# Mutating an antibody Fv at the surface of a heme oxygenase

The binder covers a largely helical surface of the biliverdin-producing heme oxygenase from Sphingomonadales, where aromatic and aliphatic side chains lie among charged residues and short loops. The binder is an antibody Fv. All structures and outcomes described here are computed, and none has been checked by experiment.

Target: MIAPSSARQALRRQTASDHDRVDQAYSTFDLRSRAGYRAFLRAQADPFLAVEAAIDRFDPAAILPDWPTRRRADLLREDLSDLGEPEPDPALLEIGAAERALGAIYVLEGSRLGGAMLARSVPPDLPGRFIRSTPAPQRWRTLIGLLDEHLVTPMQRDAAVDAAKEVFALFANSAERQKRTNDVE

Starting Fv: VH: QVQLVQSGPEVKKPGASVKVSCKASGYTFTKYDISWVRQAPGQGLEWLGWINPKTRNKNYAQKFQGRVTMTTDTSTSTASMELRSLRSDDTAVYYCAREKFVFSFFPDRPQVWFSDPWGQGTLVTVSS VL: DIQMTQSPVSLSASVGDRVTITCRASQSVLNYLNWYQQKPGRAPKLLIYYASTLHTGGPSRFSGRGSETEFSLTISSLQPEDFATYYCQQVLGSTSTFGQGTKLEIK

This is the structural model for those sequences.
């Protein structure tokens, strides 16, 4: 088996099926309606808040100094509050290693790019702080470079891939639970 | 089959307004945005804006702010674009197009808006 | 506004040639770039989206490459039906800009 030539390539290839599951689960929310948009944000609440808090507790400043500027938890909480959702109660999650933190950050920052493209579907009178976050090409480029710098060995890359898979699973599980509650149409 | 059929050619004098319509069929009209693009004779494509038929959210190119109005009528599956205060350099073929989003929530997958299909075009000629 | 610059403006080539058209953005658009083909007297037609993904039913001789600010469209073996004008389009955010076009003529 030939090893991937970069950490980004390893993450992309080895999480492809996890990615498919998340895309399938989230693609069915109708963002053009209040109920569908509310469900879309609710599905992200527990996994996003749990993962972001775990990254904060790990404190990744040594490997990603601008991490504090990438946080979106407050934006999501404000939007959910404006939509009348109860305060989220995310699970306690531990990261425990820099390589795992990078894998988790990769998934969270990637979702920012996708969310921003979806924002034009959302009714303009609904709260959009979280989904309308401006794309940050420089921040994404910086993150990709740090993946290659810090994920050099197969073991380091495997740790990042494993963390990314866990994060994808959290998002997919949450969306699938939301779809079950919405399928009463 | 998905189709966008546009209204016929228009001839206008400077200072007038023109309204071009675009009737959609073969798909659920409210699930996709409609964009408008024009092309002056012998020139390239120029983006005018888009409108979301369900939410009525819209965005116009800065150049056309104040002169363009985009509307939709979901009961007839029709999008319309009105351009006011016409000038001779507004002479162009005006196209409508269906906007689709290829969904991906996470990195390294295609996730983009694109135009497919396009209407046949409506020639608007502005001459004194 | 993000400006998109295509080169060459026009190009003549023979059937069977490999042809490459470039598109440069004034600032990064990541992979949010599409390519359209327009034959004379016809509406544009989507060819490639997201920089490198061939639209369903498109001929496999077309490929796209690039990211950020520099993109290219390649035709690996030019066919008579490929004479047309090609446009790149950036779609970052809620606005859009087309390149000025590249006219491809078959000798």
């Amino acid at each position: 088996m030939i090893a991937p030539s970069s950490a980004r390539q390893a993450l992309r290839r080895q999480t492809a099926s996890d990615h498919d599951r998340v895309d399938q689960a989230y693609s069915t929310f109708d963002l053009r309606s209040r109920a569908g948009y509310r469900a879309f944000l609710r599905a992200q609440a527990d996994p996003f808040l749990a993962v972001e808090a775990a990254i904060d507790r790990f404190d990744p400043a040594a490997i990603l100094p601008d991490w504090p500027t990438r946080r979106r938890a407050d934006l999501l909480r404000e939007d959910l509050s404006d939509l009348g959702e109860p305060e989220p109660d995310p699970a306690l999650l531990e990261i425990g290693a820099a390589e795992r933190a990078l894998g988790a950050i990769y998934v969270l920052e990637g979702s920012r790019l996708g969310g921003a493209m979806l924002a034009r579907s959302v009714p303009p009178d609904l709260p959009g702080r979280f989904i309308r976050s401006t794309p940050a090409p420089q921040r994404w480029r910086t993150l990709i470079g740090l993946l290659d710098e810090h994920l050099v060995t197969p073991m380091q890359r495997d740790a990042a891939v494993d963390a990314a898979k866990e994060v994808f699973a959290l998002f997919a599980n949450s969306a699938e639970r939301q779809k079950r509650t919405n399928d009463v149409e | 089959q998905v189709q966008l059929v546009q209204s016929g050619p228009e001839v206008k004098k400077p200072g007038a307004s023109v309204k071009v319509s675009c009737k959609a069929s073969g798909y659920t009209f409210t699930k996709y945005d409609i964009s408008w693009v024009r092309q002056a004779p012998g020139q390239g494509l120029e983006w005018l804006g888009w409108i979301n038929p369900k939410t009525r959210n819209k965005n116009y190119a800065q150049k056309f702010q104040g002169r363009v109005t985009m509307t939709t009528d979901t009961s007839t599956s029709t999008a319309s674009m009105e351009l006011r205060s016409l000038r001779s350099d507004d002479t162009a073929v005006y196209y409508c197009a269906r906007e689709k989003f290829v969904f991906s929530f996470f990195p390294d997958r295609p996730q983009v808006w694109f135009s497919d299909p396009w209407g046949q075009g409506t020639l608007v000629t502005v001459s004194s | 506004d993000i400006q998109m610059t295509q080169s060459p403006v026009s190009l003549s080539a023979s059937v069977g040639d490999r042809v490459t058209i470039t598109c440069r953005a004034s600032q990064s658009v990541l992979n949010y770039l599409n390519w359209y083909q327009q034959k004379p007297g016809r509406a544009p037609k989507l060819l490639i989206y997201y920089a490198s993904t061939l639209h369903t039913g498109g001929p496999s001789r077309f490929s796209g490459r690039g990211s950020e600010t520099e993109f290219s469209l390649t035709i690996s073996s030019l066919q008579p039906e490929d004479f047309a004008t090609y446009y790149c389009q950036q779609v970052l955010g809620s606005t859009s800009t087309f390149g000025q076009g590249t006219k491809l003529e078959i000798k």

The prefixes H: and L: mark the binder's heavy and light chains, each numbered sequentially; unprefixed residues belong to the target. Each round mutates the working design, the best so far, and is compared with it. Mutations come in pairs, so their separate effects can at most be inferred.

## 1. H:F103Y/L:Y32N

H:F103Y/L:Y32N underperforms severely in silico. In CDR-H3, H:F103 lies against D23, Y26, S27 and L118, while L:Y32 in CDR-L1 covers M117. The variant cannot be placed reliably on the target, so its contacts are unknown. Both mutations add polarity beside nonpolar side chains, a possible cause.

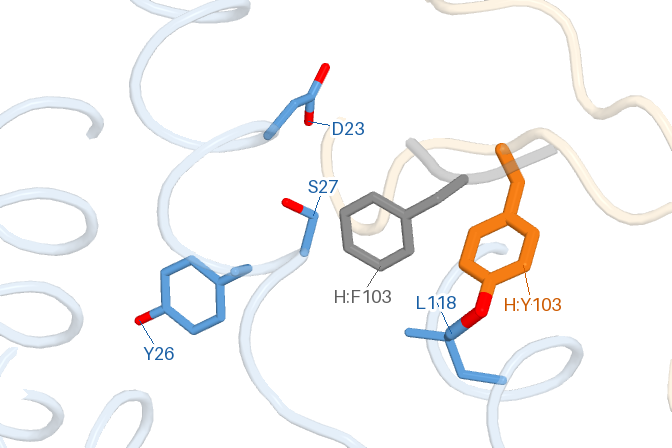
H:F103Y beside D23, Y26, S27 and L118, with the old side chain gray, the new one orange and target residues blue. Here and below, any dashes link polar atoms that lie close in one sampled model; the text counts only contacts that most of the models share.

## 2. H:P107V/L:G93F

H:P107V/L:G93F comes out ahead in the prediction and becomes the working design. The CDR-H3 proline touches Y106, G110 and W140. Valine exchanges Y106 for L113 and, having the amide hydrogen that proline lacks, forms a backbone hydrogen bond with G110. In CDR-L3, glycine only grazes M117, whereas phenylalanine reaches L113, A116 and T134. These gains appear to outweigh the lost hydrogen bonds from H:F106 to H19 and H:Q111 to G114.

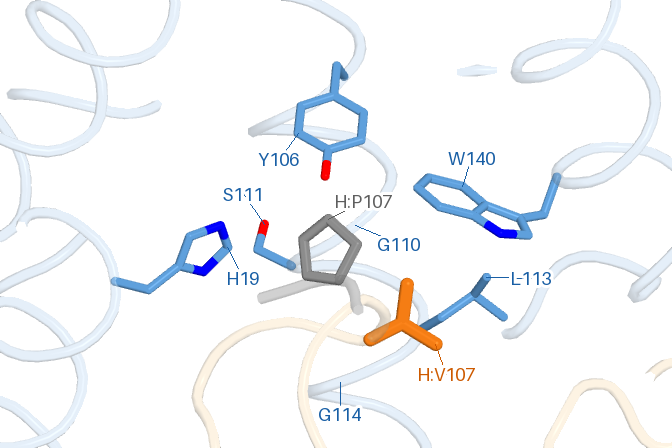
H:P107V near Y106, G110, L113 and W140.

## 3. H:F101I/H:V107A

H:F101I/H:V107A is a much poorer predicted binder. At CDR-H3 position 101, isoleucine leaves M117 and L118 for R120. Alanine keeps the backbone bond to G110 and touches L113, but falls short of W140. H:S104 also loses its hydrogen bond to D23. Reduced nonpolar contact at either mutated site could account for the decline.

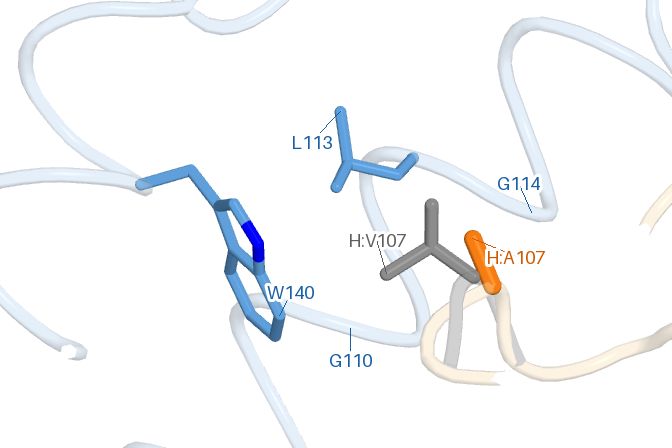
H:V107A near G110, L113 and W140.

## 4. H:T55S/H:D108G

The prediction puts H:T55S/H:D108G behind. In CDR-H2, serine retains P123 but, without threonine's methyl group, loses R32. In CDR-H3, glycine gives up the aspartate's salt bridges with R8 and R12, its hydrogen bond to Y106 and its contact with W140. Leaving these arginines without an acidic partner is probably the greater cost.

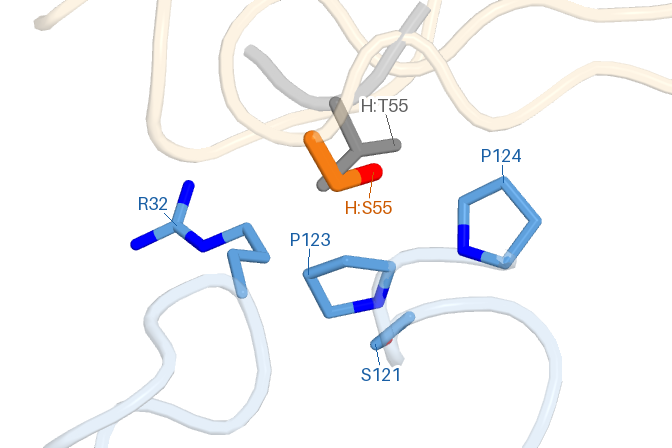
H:T55S near R32 and P123.

## 5. H:F103W/L:S28D

H:F103W/L:S28D underperforms in silico. Tryptophan keeps Y26, S27 and L118 and trades D23 for F40. In CDR-L1, where serine only brushes P137 and R141, aspartate rests against P137 without forming a salt bridge to R141. The new charge may be poorly compensated or the larger ring awkward, but the contacts do not settle this.

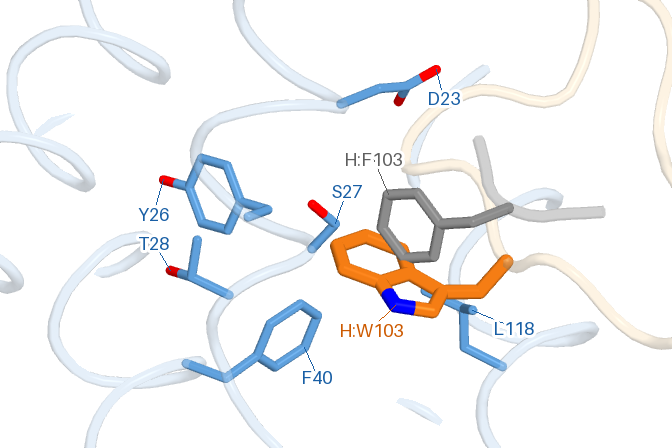
H:F103W among D23, Y26, S27, F40 and L118.

## 6. H:F106Y/L:L30M

H:F106Y/L:L30M is a poorer predicted binder. The CDR-H3 phenylalanine sits among H19, Y106, V107, G110 and F168; tyrosine loses Y106 and adds V22 and S111. In CDR-L1, methionine touches L113 and P137, as leucine does. The tyrosine hydroxyl finds no hydrogen-bond partner on the target, and burying it in this mostly nonpolar pocket may be costly.

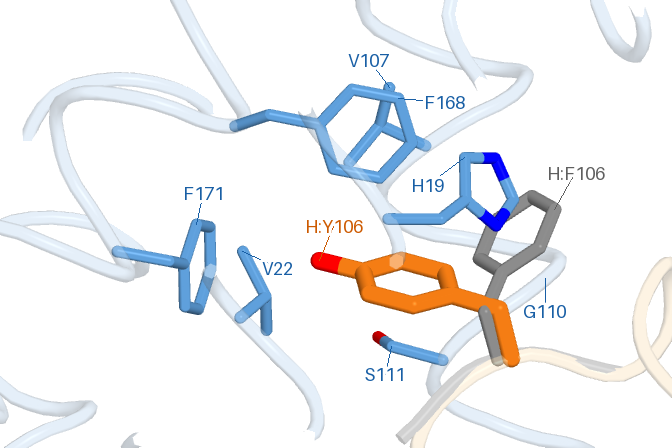
H:F106Y among H19, V22, V107, G110, S111 and F168.

## 7. H:V112T/L:S28Y

H:V112T/L:S28Y outperforms the working design in silico and replaces it. Threonine in CDR-H3 remains, like valine, at the fringe of M117. Tyrosine turns serine's glancing contact into packing against P137, Q138 and R141, and L:F93 also gains P137. The ring is the likelier contributor, since its flat face suits both proline and arginine.

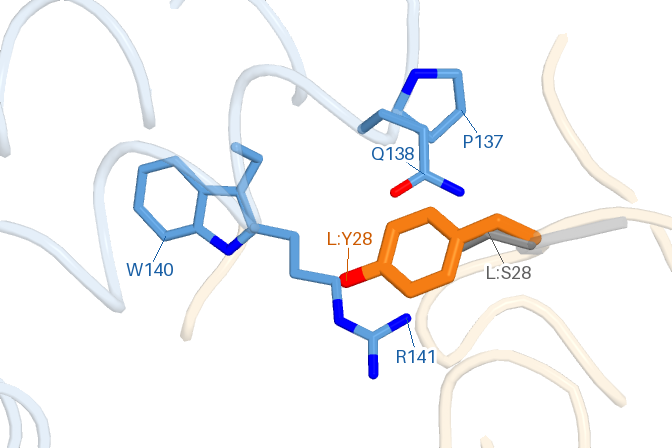
L:S28Y beside P137, Q138 and R141.

## 8. H:K54Q/L:Y28F

H:K54Q/L:Y28F comes out about level in the prediction and is not retained. In CDR-H2, glutamine replaces lysine's salt bridge to D30 with a hydrogen bond to R32, although H:D33 and H:N52 lose their bonds to that arginine. Phenylalanine keeps Q138 and R141 but loses P137. Unless opposing effects cancel, neither the lysine's charge nor the tyrosine's hydroxyl seems essential.

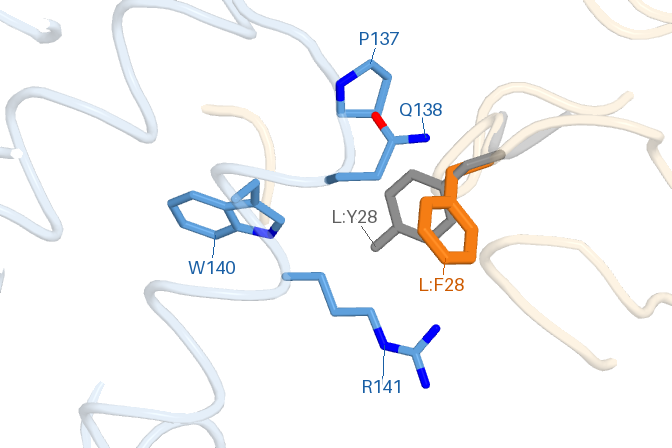
L:Y28F beside P137, Q138 and R141.

## 9. H:S104Y/H:D108Q

H:S104Y/H:D108Q falls far behind in the prediction. The CDR-H3 serine donates a hydrogen bond to D23, whereas tyrosine makes no lasting target contact. Glutamine still bonds to Y106 and touches H19, but being neutral it forfeits the salt bridge with R8. H:W113 also loses its bond to the M117 backbone, suggesting that the disturbance spreads along the loop.

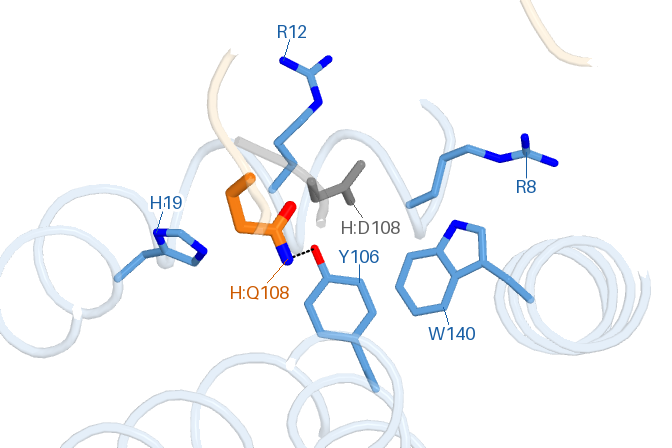
H:D108Q near R8, H19 and Y106.

## 10. H:N52L/L:Y32L

The pair H:N52L/L:Y32L gives a poorer predicted binder. Leucine in CDR-H2 touches R32 but cannot accept a hydrogen bond as asparagine does, and the salt bridges from H:D33 to R32 and H:K54 to D30 disappear too. L:L32 still contacts M117, so the disrupted polar network around R32 is the more evident explanation.

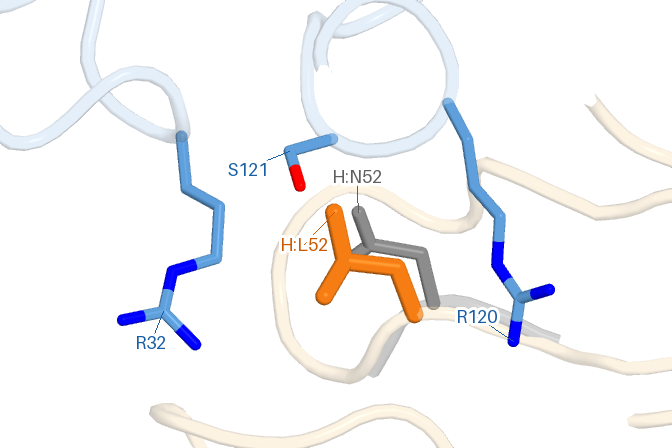
H:N52L near R32, R120 and S121.

## 11. H:Y32R/H:D108E

H:Y32R/H:D108E performs about as well as the working design in silico and is set aside. Position 32 of CDR-H1 scarcely meets the target's R32 with either side chain. The longer glutamate keeps the bonds to R8 and Y106, adds a salt bridge with R12 and reaches W140. Any benefit may be offset by the added positive charge near R32, though the contacts do not show this.

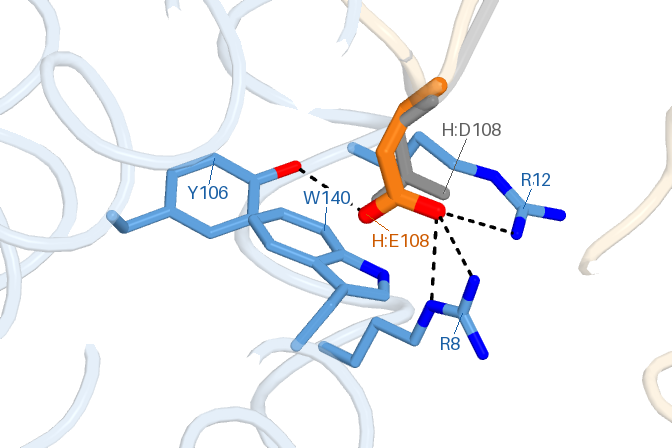
H:D108E among R8, R12, Y106 and W140.

## 12. H:V107G/L:Y28S

H:V107G/L:Y28S underperforms by a wide margin in silico. Glycine preserves the backbone bond with G110 but has no side chain for L113 or W140. Restoring serine in CDR-L1 removes the ring from P137, Q138 and R141, and L:F93 loses L113 and P137. Together with round 3, this suggests that the backbone bond needs side-chain packing around it.

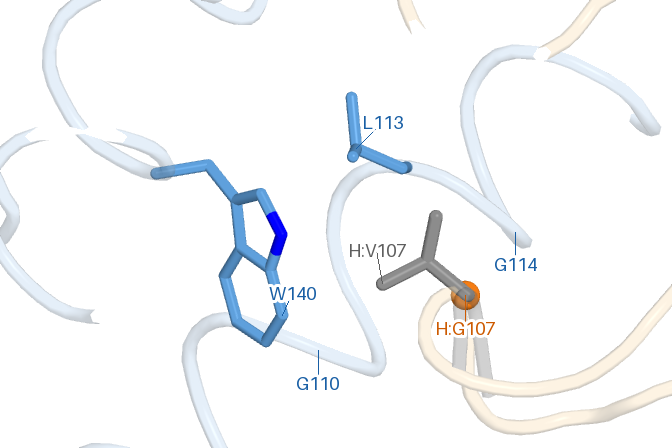
H:V107G near G110, L113 and W140.

## 13. H:F101W/H:T112I

With H:F101W/H:T112I, the Fv is a far poorer predicted binder. Tryptophan keeps L118 but loses M117, and isoleucine gives up threonine's marginal contact with M117. Nearby, the salt bridge between H:E99 and R120 breaks. The bulky indole may unsettle the base of CDR-H3, although the isoleucine could also be responsible.

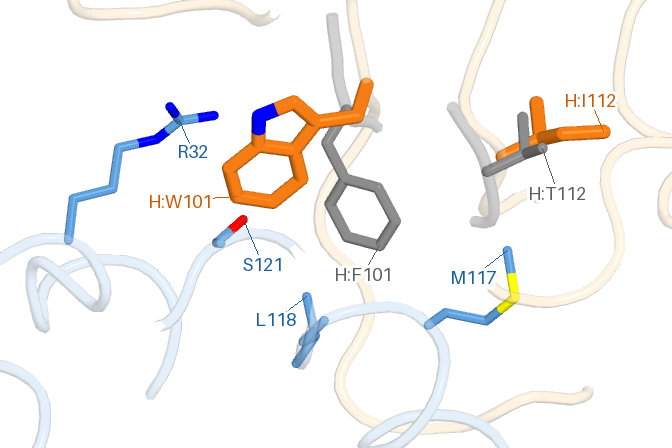
H:F101W and H:T112I near R32, M117, L118 and S121.

## 14. H:N57W/L:F93L

H:N57W/L:F93L comes out behind in the prediction. In CDR-H2, tryptophan stays against P124 but lacks asparagine's hydrogen bond to the R120 backbone. The smaller leucine in CDR-L3 holds A116 and T134 while losing L113 and P137. Either the missing bond or the reduced coverage could explain the result.

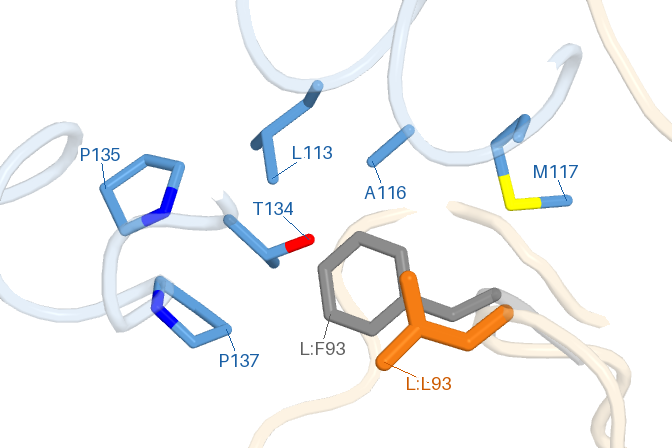
L:F93L near L113, A116, T134 and P137.

## 15. H:F101L/H:D108E

H:F101L/H:D108E is a better predicted binder and is carried forward. Leucine retains L118 and releases M117, which L:F93 now contacts in place of P137. Glutamate maintains the bonds to R8 and Y106 while extending to R12 and W140. Since it brought no net gain in round 11, leucine may contribute here, or H:Y32R may have masked a benefit there. Leucine perhaps fits beside L118 better than isoleucine, which branches nearer the backbone, or the larger tryptophan.

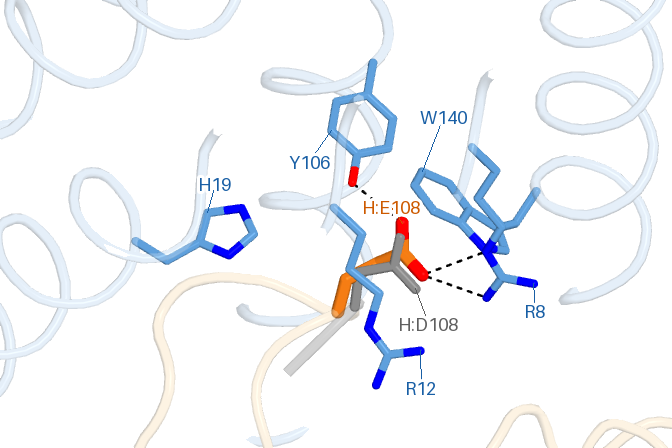
H:D108E near R8, R12, H19, Y106 and W140.

## 16. H:E99M/H:S104I

In silico, H:E99M/H:S104I underperforms heavily, and no dependable binding mode emerges. In the working design, these CDR-H3 residues provide a salt bridge to R120 and a hydrogen bond to D23. Neither nonpolar replacement can supply the same interaction, which plausibly leaves charged target groups unsatisfied.

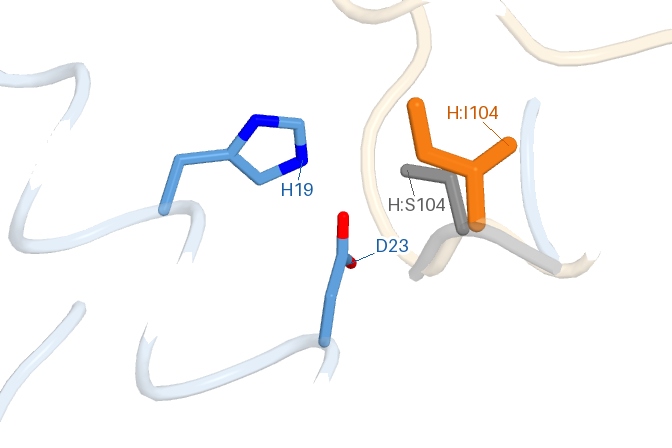
H:S104I near H19 and D23.

## 17. H:Q111Y/H:W113N

H:Q111Y/H:W113N lands well behind in the prediction. Late in CDR-H3, glutamine rests on M117, while tryptophan bonds to the M117 backbone and lies against R120. Tyrosine makes no stable contact, and asparagine only skims those two residues. H:L101 also loses L118 and H:S104 loses D23, so the original pair may help position the whole loop.

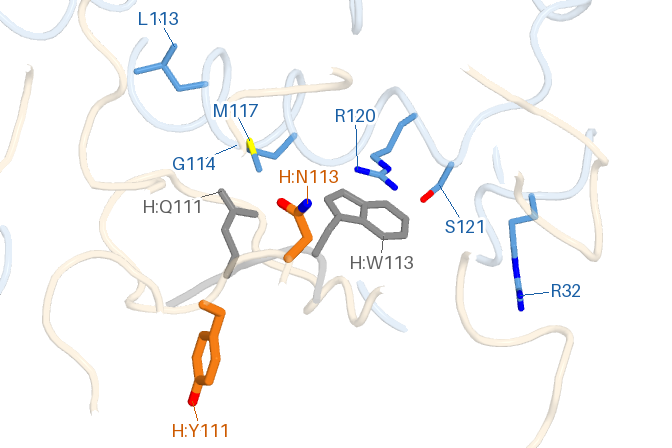
H:W113N and H:Q111Y near L113, G114, M117 and R120.

## What the predictions favor on this target

The best design is that of round 15, a far better predicted binder than the starting Fv, with a confidently modelled interface. It carries H:F101L/H:P107V/H:D108E/H:V112T/L:S28Y/L:G93F.

Final Fv: VH: QVQLVQSGPEVKKPGASVKVSCKASGYTFTKYDISWVRQAPGQGLEWLGWINPKTRNKNYAQKFQGRVTMTTDTSTSTASMELRSLRSDDTAVYYCAREKLVFSFFVERPQTWFSDPWGQGTLVTVSS VL: DIQMTQSPVSLSASVGDRVTITCRASQYVLNYLNWYQQKPGRAPKLLIYYASTLHTGGPSRFSGRGSETEFSLTISSLQPEDFATYYCQQVLFSTSTFGQGTKLEIK

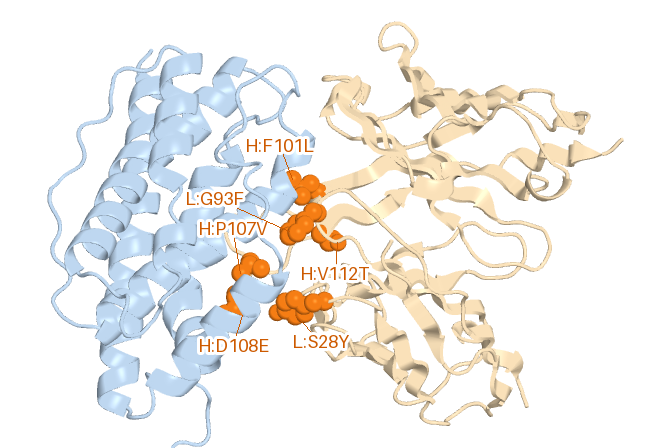
The final complex, with the target pale blue, the binder pale orange and side chains that differ from the start as orange spheres.

CDR-H3 carries most of the interface, and the predictions favor nonpolar side chains of matched size at its core. These are leucine at H:101 against L118, phenylalanine at H:103 beside Y26 and at H:106 beside V107 and F168, and valine at H:107, which combines a backbone bond to G110 with packing on L113 and W140. H:F105, never varied, lies against V22, Y26 and F171. In the light chain, aromatic rings are favored at L:28, over Q138 and R141, and at L:93, over L113 and A116.

Around this core, the favored designs give the target's charges suitable partners: an acid at H:108 for R8, acids at H:33 and H:99 for R120, serine at H:104 for D23 and asparagine at H:52 for R32. They also retain H:N57 at the R120 backbone and H:W113 along M117 and R120.

The predictions argue against shrinking H:107, enlarging the rings at H:101, H:103 or H:106, neutralizing H:108, or replacing hydrogen-bonding residues with nonpolar ones. Because every mutation had a partner, these preferences are best supported where several rounds agree, as at H:107 and H:108.